Changing a minibinder against a Labrenzia DUF995 protein

The target was the DUF995 domain-containing protein from Labrenzia sp. 011.

Target sequence: MKNGILFSACVAISIAMFPQASSAASYKKLVSQGYKTSKLTRSRSGSMGWFVSGRDKKYFCKMRGGSVYIGGGKMGIYTSAGRLIPIDRDAYHSKQGVKKTDAPQLKDLKAGRPRPQDVGACSFAG

Starting binder: QVKESDFKSPDEGLKAVREKLEAGKFTNPITRESAKEVLKYAEEDKDYSKDPKLFFKIIIILLAA

Here is the predicted structure of the unmutated complex.
């Protein structure tokens, strides 16, 4: 009987201690702890998001969804490569099975002022 | 109306968008701009292959316009 078993992980344990930010953290919690949000930027993988920095830790928090209001009767849709496709706002909301959405304003996202619901997963970045 | 099931693939939808654009059938200038950008970005493979469902949703909106 071999035991690769054991690691047991138990140990794994280790990780078990979640009281502190695990390697993933929620944006709302980071901001409540005084972390500051950068201007909108693109990660190495092309995802749009923000660096969210405290005194000695930094996270990259992805934008949730990809739909934004850009004014002039337009929506914008971000692709995974960080490109913005403009689209008629009314057409986006009212047709083709696309549900009406409470999308953020692009200018707010660019300025580093997303709402918590505009932000997705945060990953440790340094 | 236009649905995702009307096409065998997103490529078929892109062809329809190109044909509609070339025929001058996009009378809304915002929608015409959208069609041009979608066709441009789809040729740049990396966006299209990473986001096939997203592009398909946009294609369907364009073809219904």
């Amino acid at each position: 009987m071999k035991n690769g078993i054991l690691f047991s992980a138990c140990v794994a344990i280790s990780i078990a201690m979640f009281p502190q930010a695990s390697s993933a953290a929620s944006y709302k919690k980071l901001v409540s702890q005084g972390y500051k949000t950068s201007k909108l930027t693109r990660s190495r993988s092309g995802s749009m998001g923000w660096f969210v920095s405290g005194r000695d830790k930094k996270y990259f928090c992805k934008m949730r969804g990809g739909s934004v209001y850009i004014g002039g009767g337009k929506m914008g849709i971000y692709t995974s490569a960080g490109r913005l496709i403009p689209i008629d706002r009314d057409a986006y909301h009212s047709k083709q099975g696309v549900k009406k959405t409470d999308a953020p304003q692009l200018k707010d996202l660019k300025a580093g002022r997303p709402r918590p619901q505009d932000v997705g997963a945060c990953s440790f970045a340094g | 109306q236009v649905k995702e099931s009307d096409f065998k693939s997103p490529d078929e939808g892109l062809k329809a968008v190109r044909e509609k654009l070339e025929a001058g059938k996009f009378t809304n200038p915002i929608t015409r701009e959208s069609a041009k950008e979608v066709l441009k970005y789809a040729e740049e493979d990396k966006d299209y292959s990473k986001d096939p469902k997203l592009f398909f949703k946009i294609i369907i909106i364009l073809l219904a316009a």

All structures and binding outcomes here were computed, not measured.

The first mutant of the binder carried p.Glu4Ala, p.Pro10Met and p.Lys50Ile. Only Lys50, in a loop, had reached the target, grazing its Ser80. The modelled interface deteriorated, so the starting binder remained the parent sequence. Ile50 packed against target Ile77 and Thr79, but lost polar contacts with target Lys74, Ser80 and Asp88 may have outweighed that.

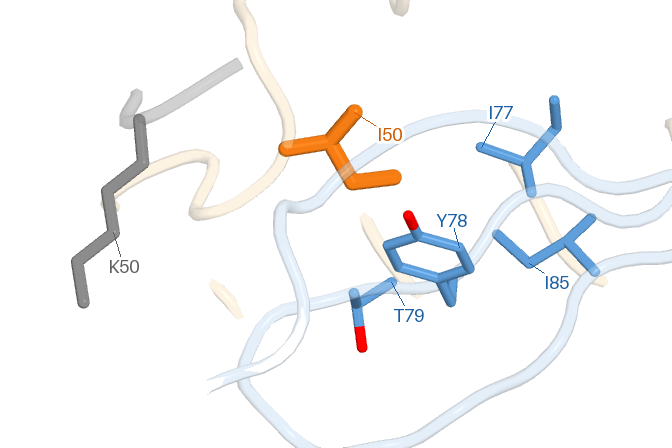
Binder p.Lys50Ile near target Ile77 and Thr79, with the old side chain gray, the new orange and target residues blue. Dashes in these pictures mark polar contacts in a single prediction; the text counts only contacts that most of the models share.

Next came p.Ser34Glu, p.Glu44Arg and p.Ile61Leu. Ser34 had hydrogen-bonded to the target's Pro86 backbone, Glu44 had paired with its Arg83, and Ile61 had packed against its Ala91 and Tyr92. The modelled interface deteriorated. The binder shifted pose, and Arg44 lay near target Arg64, where like charges probably repelled.

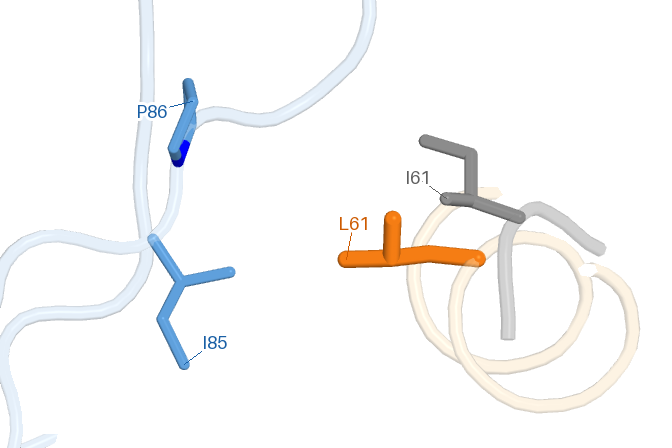
Binder p.Ile61Leu with target Ile85 and Pro86.

Another mutant paired p.Lys50Ile with p.Ile58Leu, in helix 3, where isoleucine had touched target Ile77, Ile85 and Ile87. Here the modelled interface deteriorated. Leu58 kept only target Ile87, and the same polar contacts vanished as in the first mutant, suggesting that Ile50 fitted these surroundings poorly.

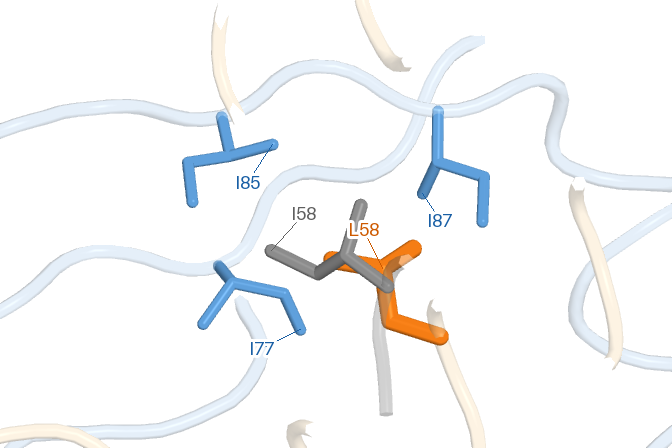
Binder p.Ile58Leu with target Ile77, Ile85 and Ile87.

The changes p.Ala23Ser, p.Ile30Ser, p.Ser34Ala and p.Leu63Ala followed. In helix 2, Ile30 had packed against target Lys74, Ile87 and Asp88, and Ser34 had supplied its hydrogen bond; the others lacked steady contacts. The modelled interface deteriorated sharply, with no reliable placement of the binder. Losing both bulk and a hydroxyl plausibly loosened that helix's hold.

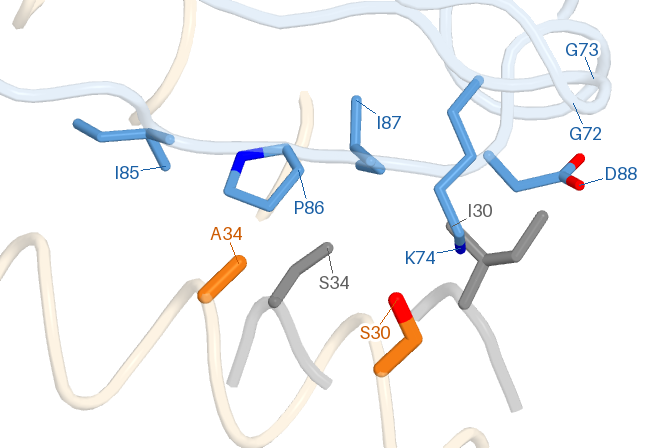
Binder p.Ile30Ser and p.Ser34Ala near target Lys74, Pro86 and Asp88.

Then p.Ile58Leu was combined with p.Asp45Glu and p.Lys57Leu, at two helical positions without steady target contacts. The modelled interface improved, making this the parent sequence. Leu57 packed against target Lys95, Leu58 against target Ile85, and Glu45 brushed target Ala81. Leucine may have suited the lysine's nonpolar stem better than another positive charge, though no change was tested alone.

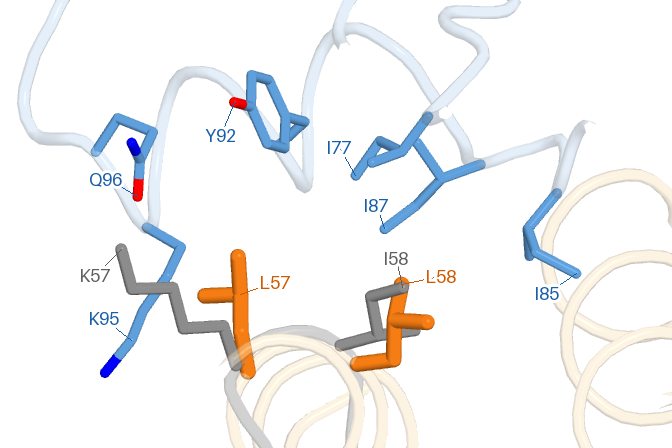
Binder p.Ile58Leu and p.Lys57Leu with target Ile85 and Lys95.

The next mutant carried p.Glu33Lys, p.Tyr41Glu and the reversion p.Leu58Ile. Glu33 had formed a salt bridge with target Lys74, Tyr41 had covered target Thr79, Arg83 and Ile85, and Leu58 had touched that isoleucine too. The modelled interface deteriorated severely, and the pose became uncertain. Reversing a paired charge and removing an aromatic ring were both plausible causes.

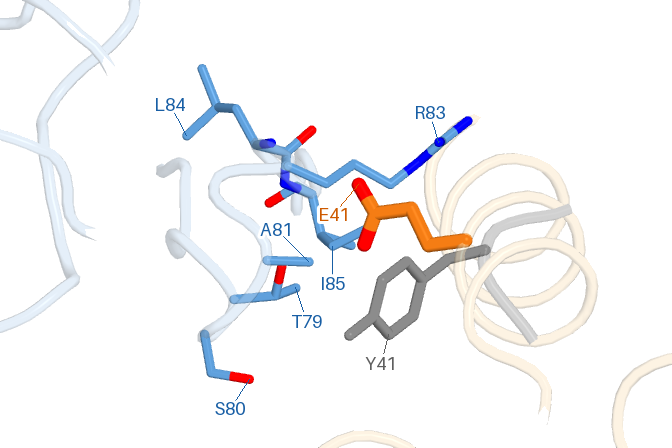
Binder p.Tyr41Glu near target Thr79, Arg83 and Ile85.

With p.Glu33Gln and p.Ser34Tyr, the residues bonded to target Lys74 and Pro86 were both replaced. A steep deterioration of the modelled interface followed, without a dependable pose. Tyrosine may have been too large for a site so near the target backbone.

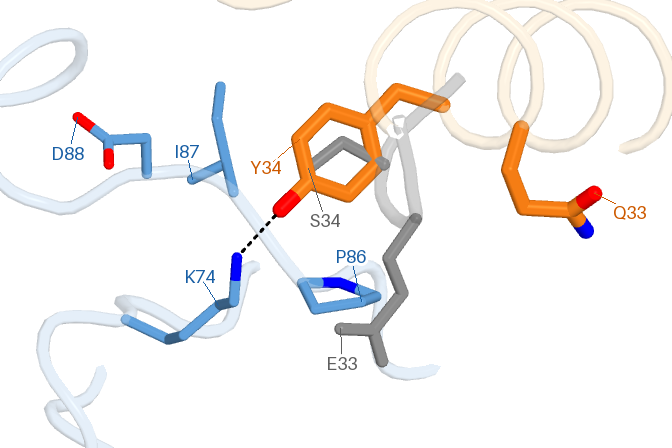
Binder p.Ser34Tyr and p.Glu33Gln near target Lys74 and Pro86.

The pair p.Ile30Gln and p.Glu33Asn altered two residues that had contacted target Lys74. The modelled interface deteriorated. Gln30 touched only target Asp88, and Asn33 had no steady partner. The polar amides apparently could not replace the packing and salt bridge.

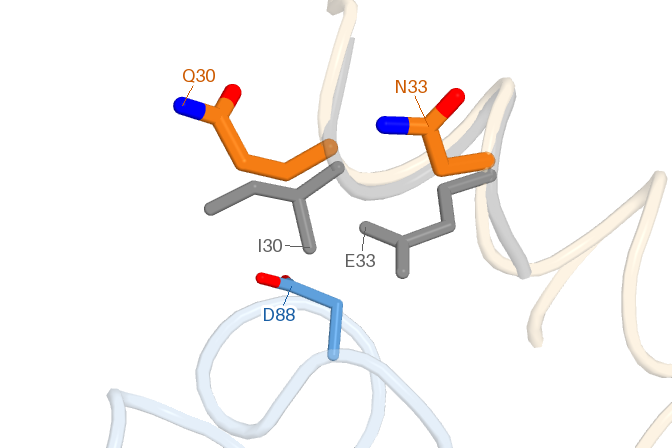
Binder p.Ile30Gln and p.Glu33Asn with target Asp88.

One mutant combined p.Asn28Asp, p.Ile30Ser, p.Tyr41Asn and p.Asp51Leu. The loop residues Asn28 and Asp51 had hydrogen-bonded to target Asp88 and Ser80, respectively, while Ile30 and Tyr41 had provided packing. The modelled interface deteriorated greatly, and no trustworthy pose emerged. Besides the reduced bulk, Asp28 may have repelled target Asp88.

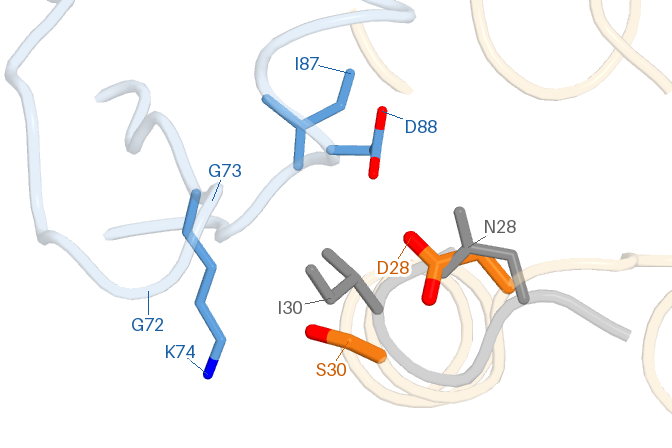
Binder p.Ile30Ser and p.Asn28Asp near target Ile87 and Asp88.

Next were p.Glu37Leu, p.Ser49Pro, p.Lys50Ile and p.Lys53Asn. Glu37, in helix 2, had paired with target Arg83 and touched target Pro86; Lys50 had skimmed target Ser80, and the others had no steady partners. The modelled interface improved, and this became the parent sequence.

Leu37 covered target Ile85 and Pro86, Pro49 met target Ile77, and Ile50 packed along target Tyr78 to Ser80, forming a backbone-to-backbone hydrogen bond with Tyr78. Binder Asp47 gained hydrogen bonds, although Glu33 lost its salt bridge. Proline may have shaped the loop to accommodate Ile50, which had appeared earlier only in rejected mutants.

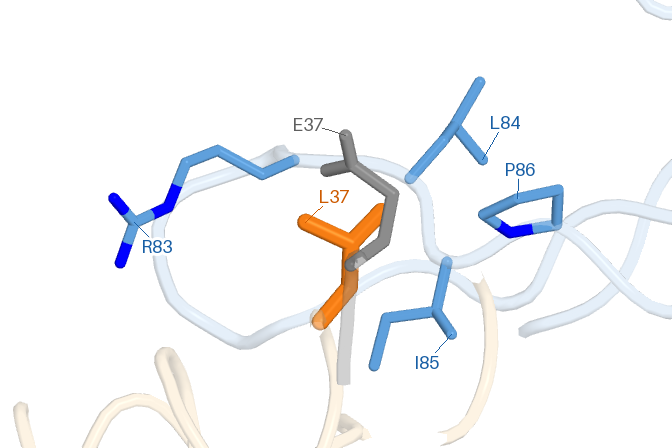
Binder p.Glu37Leu with target Ile85 and Pro86.

The following mutant made p.Ile30Glu, p.Val38Ile and p.Ile50Asn. Ile30 had rested against target Asp88, Val38 against target Ile85, and Ile50 along the Tyr78 strand of the target. The modelled interface deteriorated. In an altered pose, Asn50 lost steady contact, Ile38 scarcely reached its partner, and Glu30 sat near target Asp88, a likely repulsion.

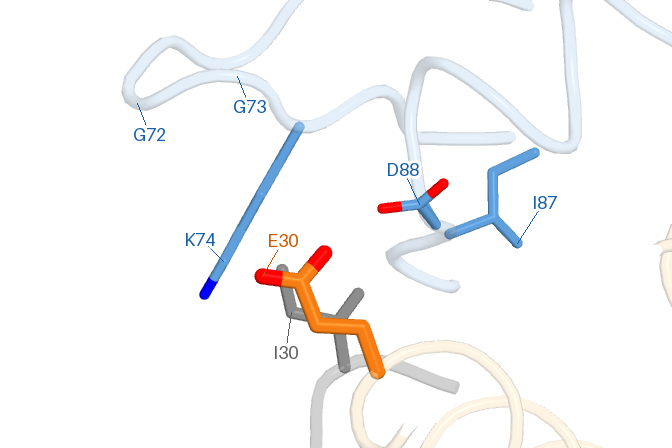
Binder p.Ile30Glu near target Lys74 and Asp88.

Then came p.Asp47Arg, p.Ile50Val and p.Ile61Thr. Asp47 had hydrogen-bonded to target Thr79, Ser80 and Ala81 and paired with target Arg83. Ile50 had lain alongside, and Ile61 had touched target Ile87, Ala91 and Lys95. The modelled interface deteriorated markedly. Thr61 kept its partners, but Arg47 had none and Val50 retained only target Thr79, pointing to the loop as the probable cause.

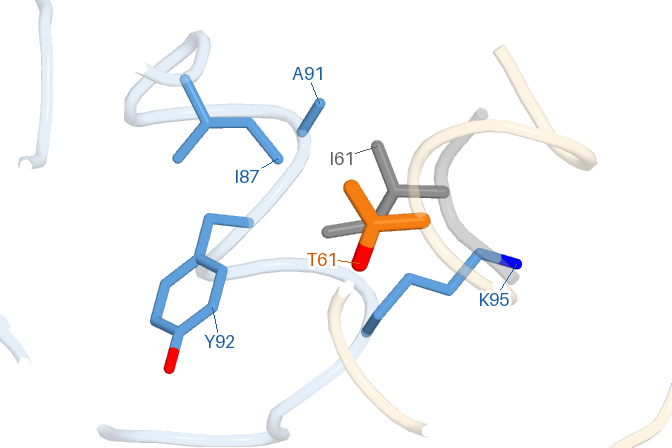
Binder p.Ile61Thr with target Ile87, Ala91 and Lys95.

The changes p.Ile30Tyr, p.Tyr41Gln, p.Pro49Asp and p.Leu54Tyr all replaced packing residues: Ile30 had touched target Ile87, Tyr41 target Ile85, and Pro49 and Leu54 target Ile77. The modelled interface deteriorated drastically, leaving the pose unresolved. Crowding by the new rings or polar groups facing nonpolar surface could have been responsible.

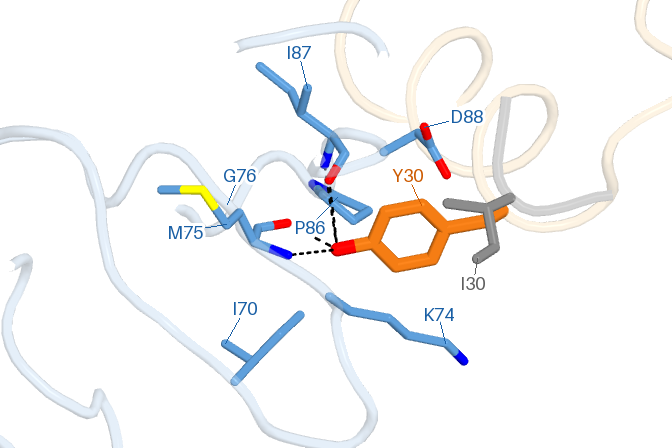
Binder p.Ile30Tyr near target Lys74, Ile87 and Asp88.

Another mutant held p.Glu33Tyr, p.Tyr41Glu, p.Glu45Pro and p.Pro49Tyr. Glu33 had by now only grazed target Pro86, Tyr41 and Glu45 had engaged target Arg83, and Pro49 had touched target Ile77. The modelled interface deteriorated heavily, with no convincing placement. Proline may have disturbed helix 2, and every mutant lacking Tyr41 had fared similarly.

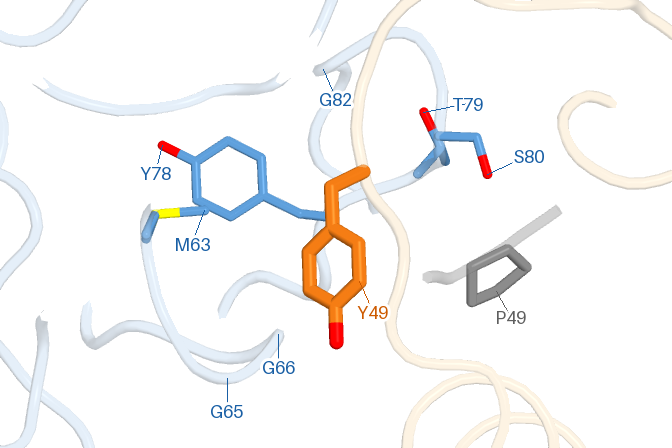
Binder p.Pro49Tyr near target Tyr78, Thr79 and Ser80.

Next, p.Gln1Met accompanied p.Leu57Val, p.Leu58Met and p.Ile61Val in helix 3. Gln1 had brushed target Lys95, Leu57 and Ile61 had packed against it, and Leu58 had touched target Ile85 and Ile87. The modelled interface deteriorated. Met58 added target Ile77 and Val61 kept its partners, but Met1 and Val57 missed target Lys95. The shorter valines perhaps packed less fully.

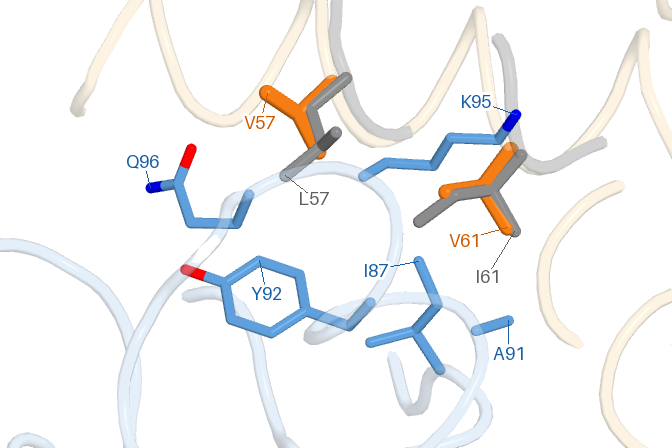
Binder p.Ile61Val and p.Leu57Val with target Ala91, Tyr92 and Lys95.

A further mutant carried p.Val38Trp, p.Glu45Gln, p.Asp47Glu and p.Leu54Gln. Val38 and Leu54 had packed against target Ile85 and Ile77, respectively, and both acids had paired with target Arg83. The modelled interface deteriorated sharply, and the binder could not be placed reliably. Tryptophan's bulk or disruption of the polar network might explain this.

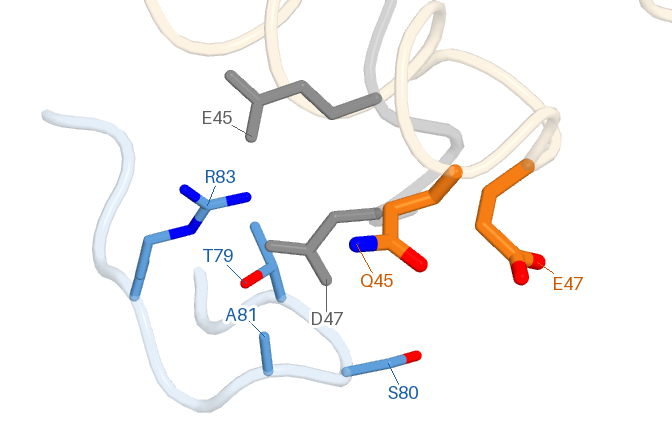
Binder p.Asp47Glu and p.Glu45Gln near target Thr79 and Arg83.

With p.Asn28Val and p.Leu37Ile, a faint contact with target Asp88 and packing against target Ile85 and Pro86 were altered. The modelled interface deteriorated severely, leaving no credible pose. The contacts did not explain so large an effect, though isoleucine's branching suits helices less well than leucine's.

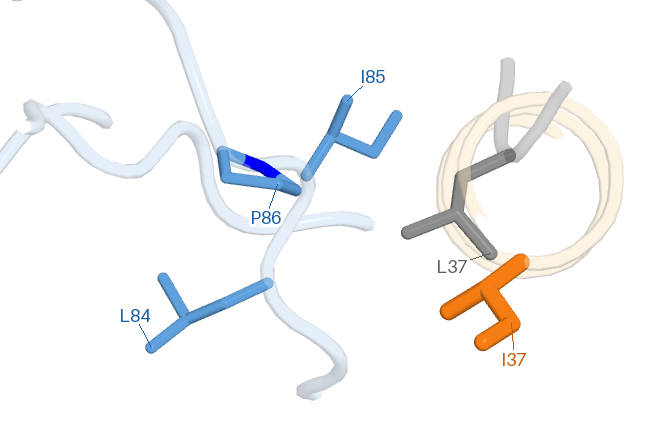
Binder p.Leu37Ile near target Ile85 and Pro86.

The changes p.Phe26Tyr and p.Leu54Met replaced a loop residue without steady contact and a helix 3 residue touching target Gly66, Ser67 and Ile77. The modelled interface improved, giving a new parent sequence. Tyr26 stayed clear of the target, whereas Met54 kept those partners and added target Tyr92. Its flexible reach probably helped, although the changes were not separated.

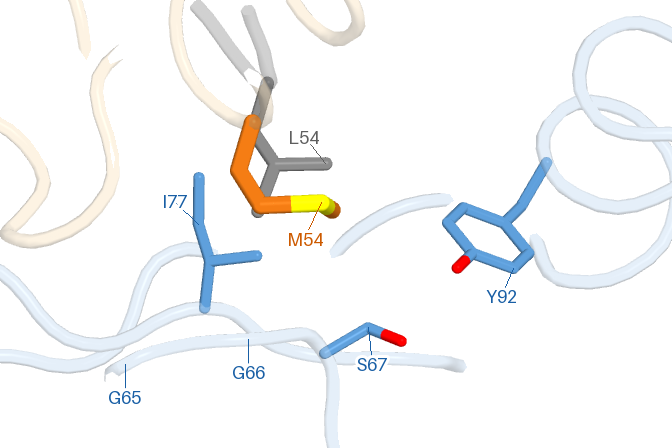
Binder p.Leu54Met with target Gly66, Ser67, Ile77 and Tyr92.

That mutant was the best overall, with a confidently modelled interface far improved over the start. It retained p.Phe26Tyr, p.Glu37Leu, p.Asp45Glu, p.Ser49Pro, p.Lys50Ile, p.Lys53Asn, p.Leu54Met, p.Lys57Leu and p.Ile58Leu.

Final binder: QVKESDFKSPDEGLKAVREKLEAGKYTNPITRESAKLVLKYAEEEKDYPIDPNMFFLLIIILLAA

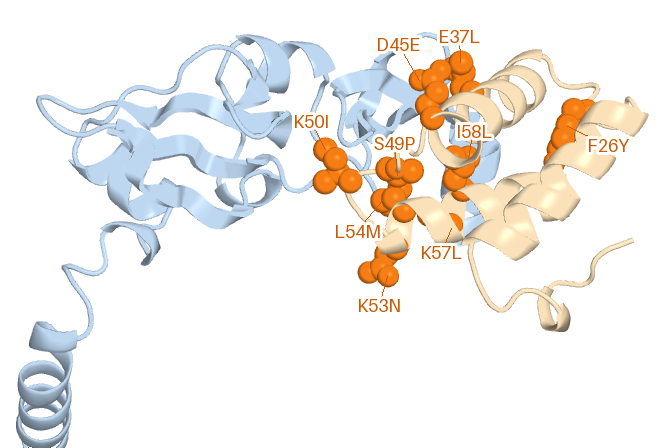
The final complex, with the target pale blue, the binder pale orange and changed side chains as orange spheres.

The predictions favored nonpolar cover for target Ile77, Ile85, Pro86 and Ile87, supplied by binder Ile30, Leu37, Val38, Pro49, Met54 and Leu58 and the ring of Tyr41. Binder Leu57 and Ile61 extended this packing onto the target helix around Tyr92. The favored polar contacts were binder Glu45 and Asp47 with target Arg83, the small binder Ser34 with the target's Pro86 backbone, and backbone bonds from binder Tyr48 and Ile50 to target Ser80 and Tyr78. Ile50 succeeded only in a combination that included Pro49.

The predictions disfavored mutants with polar residues at binder positions 30 or 41, bulky rings at 30, 34 or 38, a positive charge at 47, or acids facing target Asp88. Because changes always came in groups, these preferences remained inferences.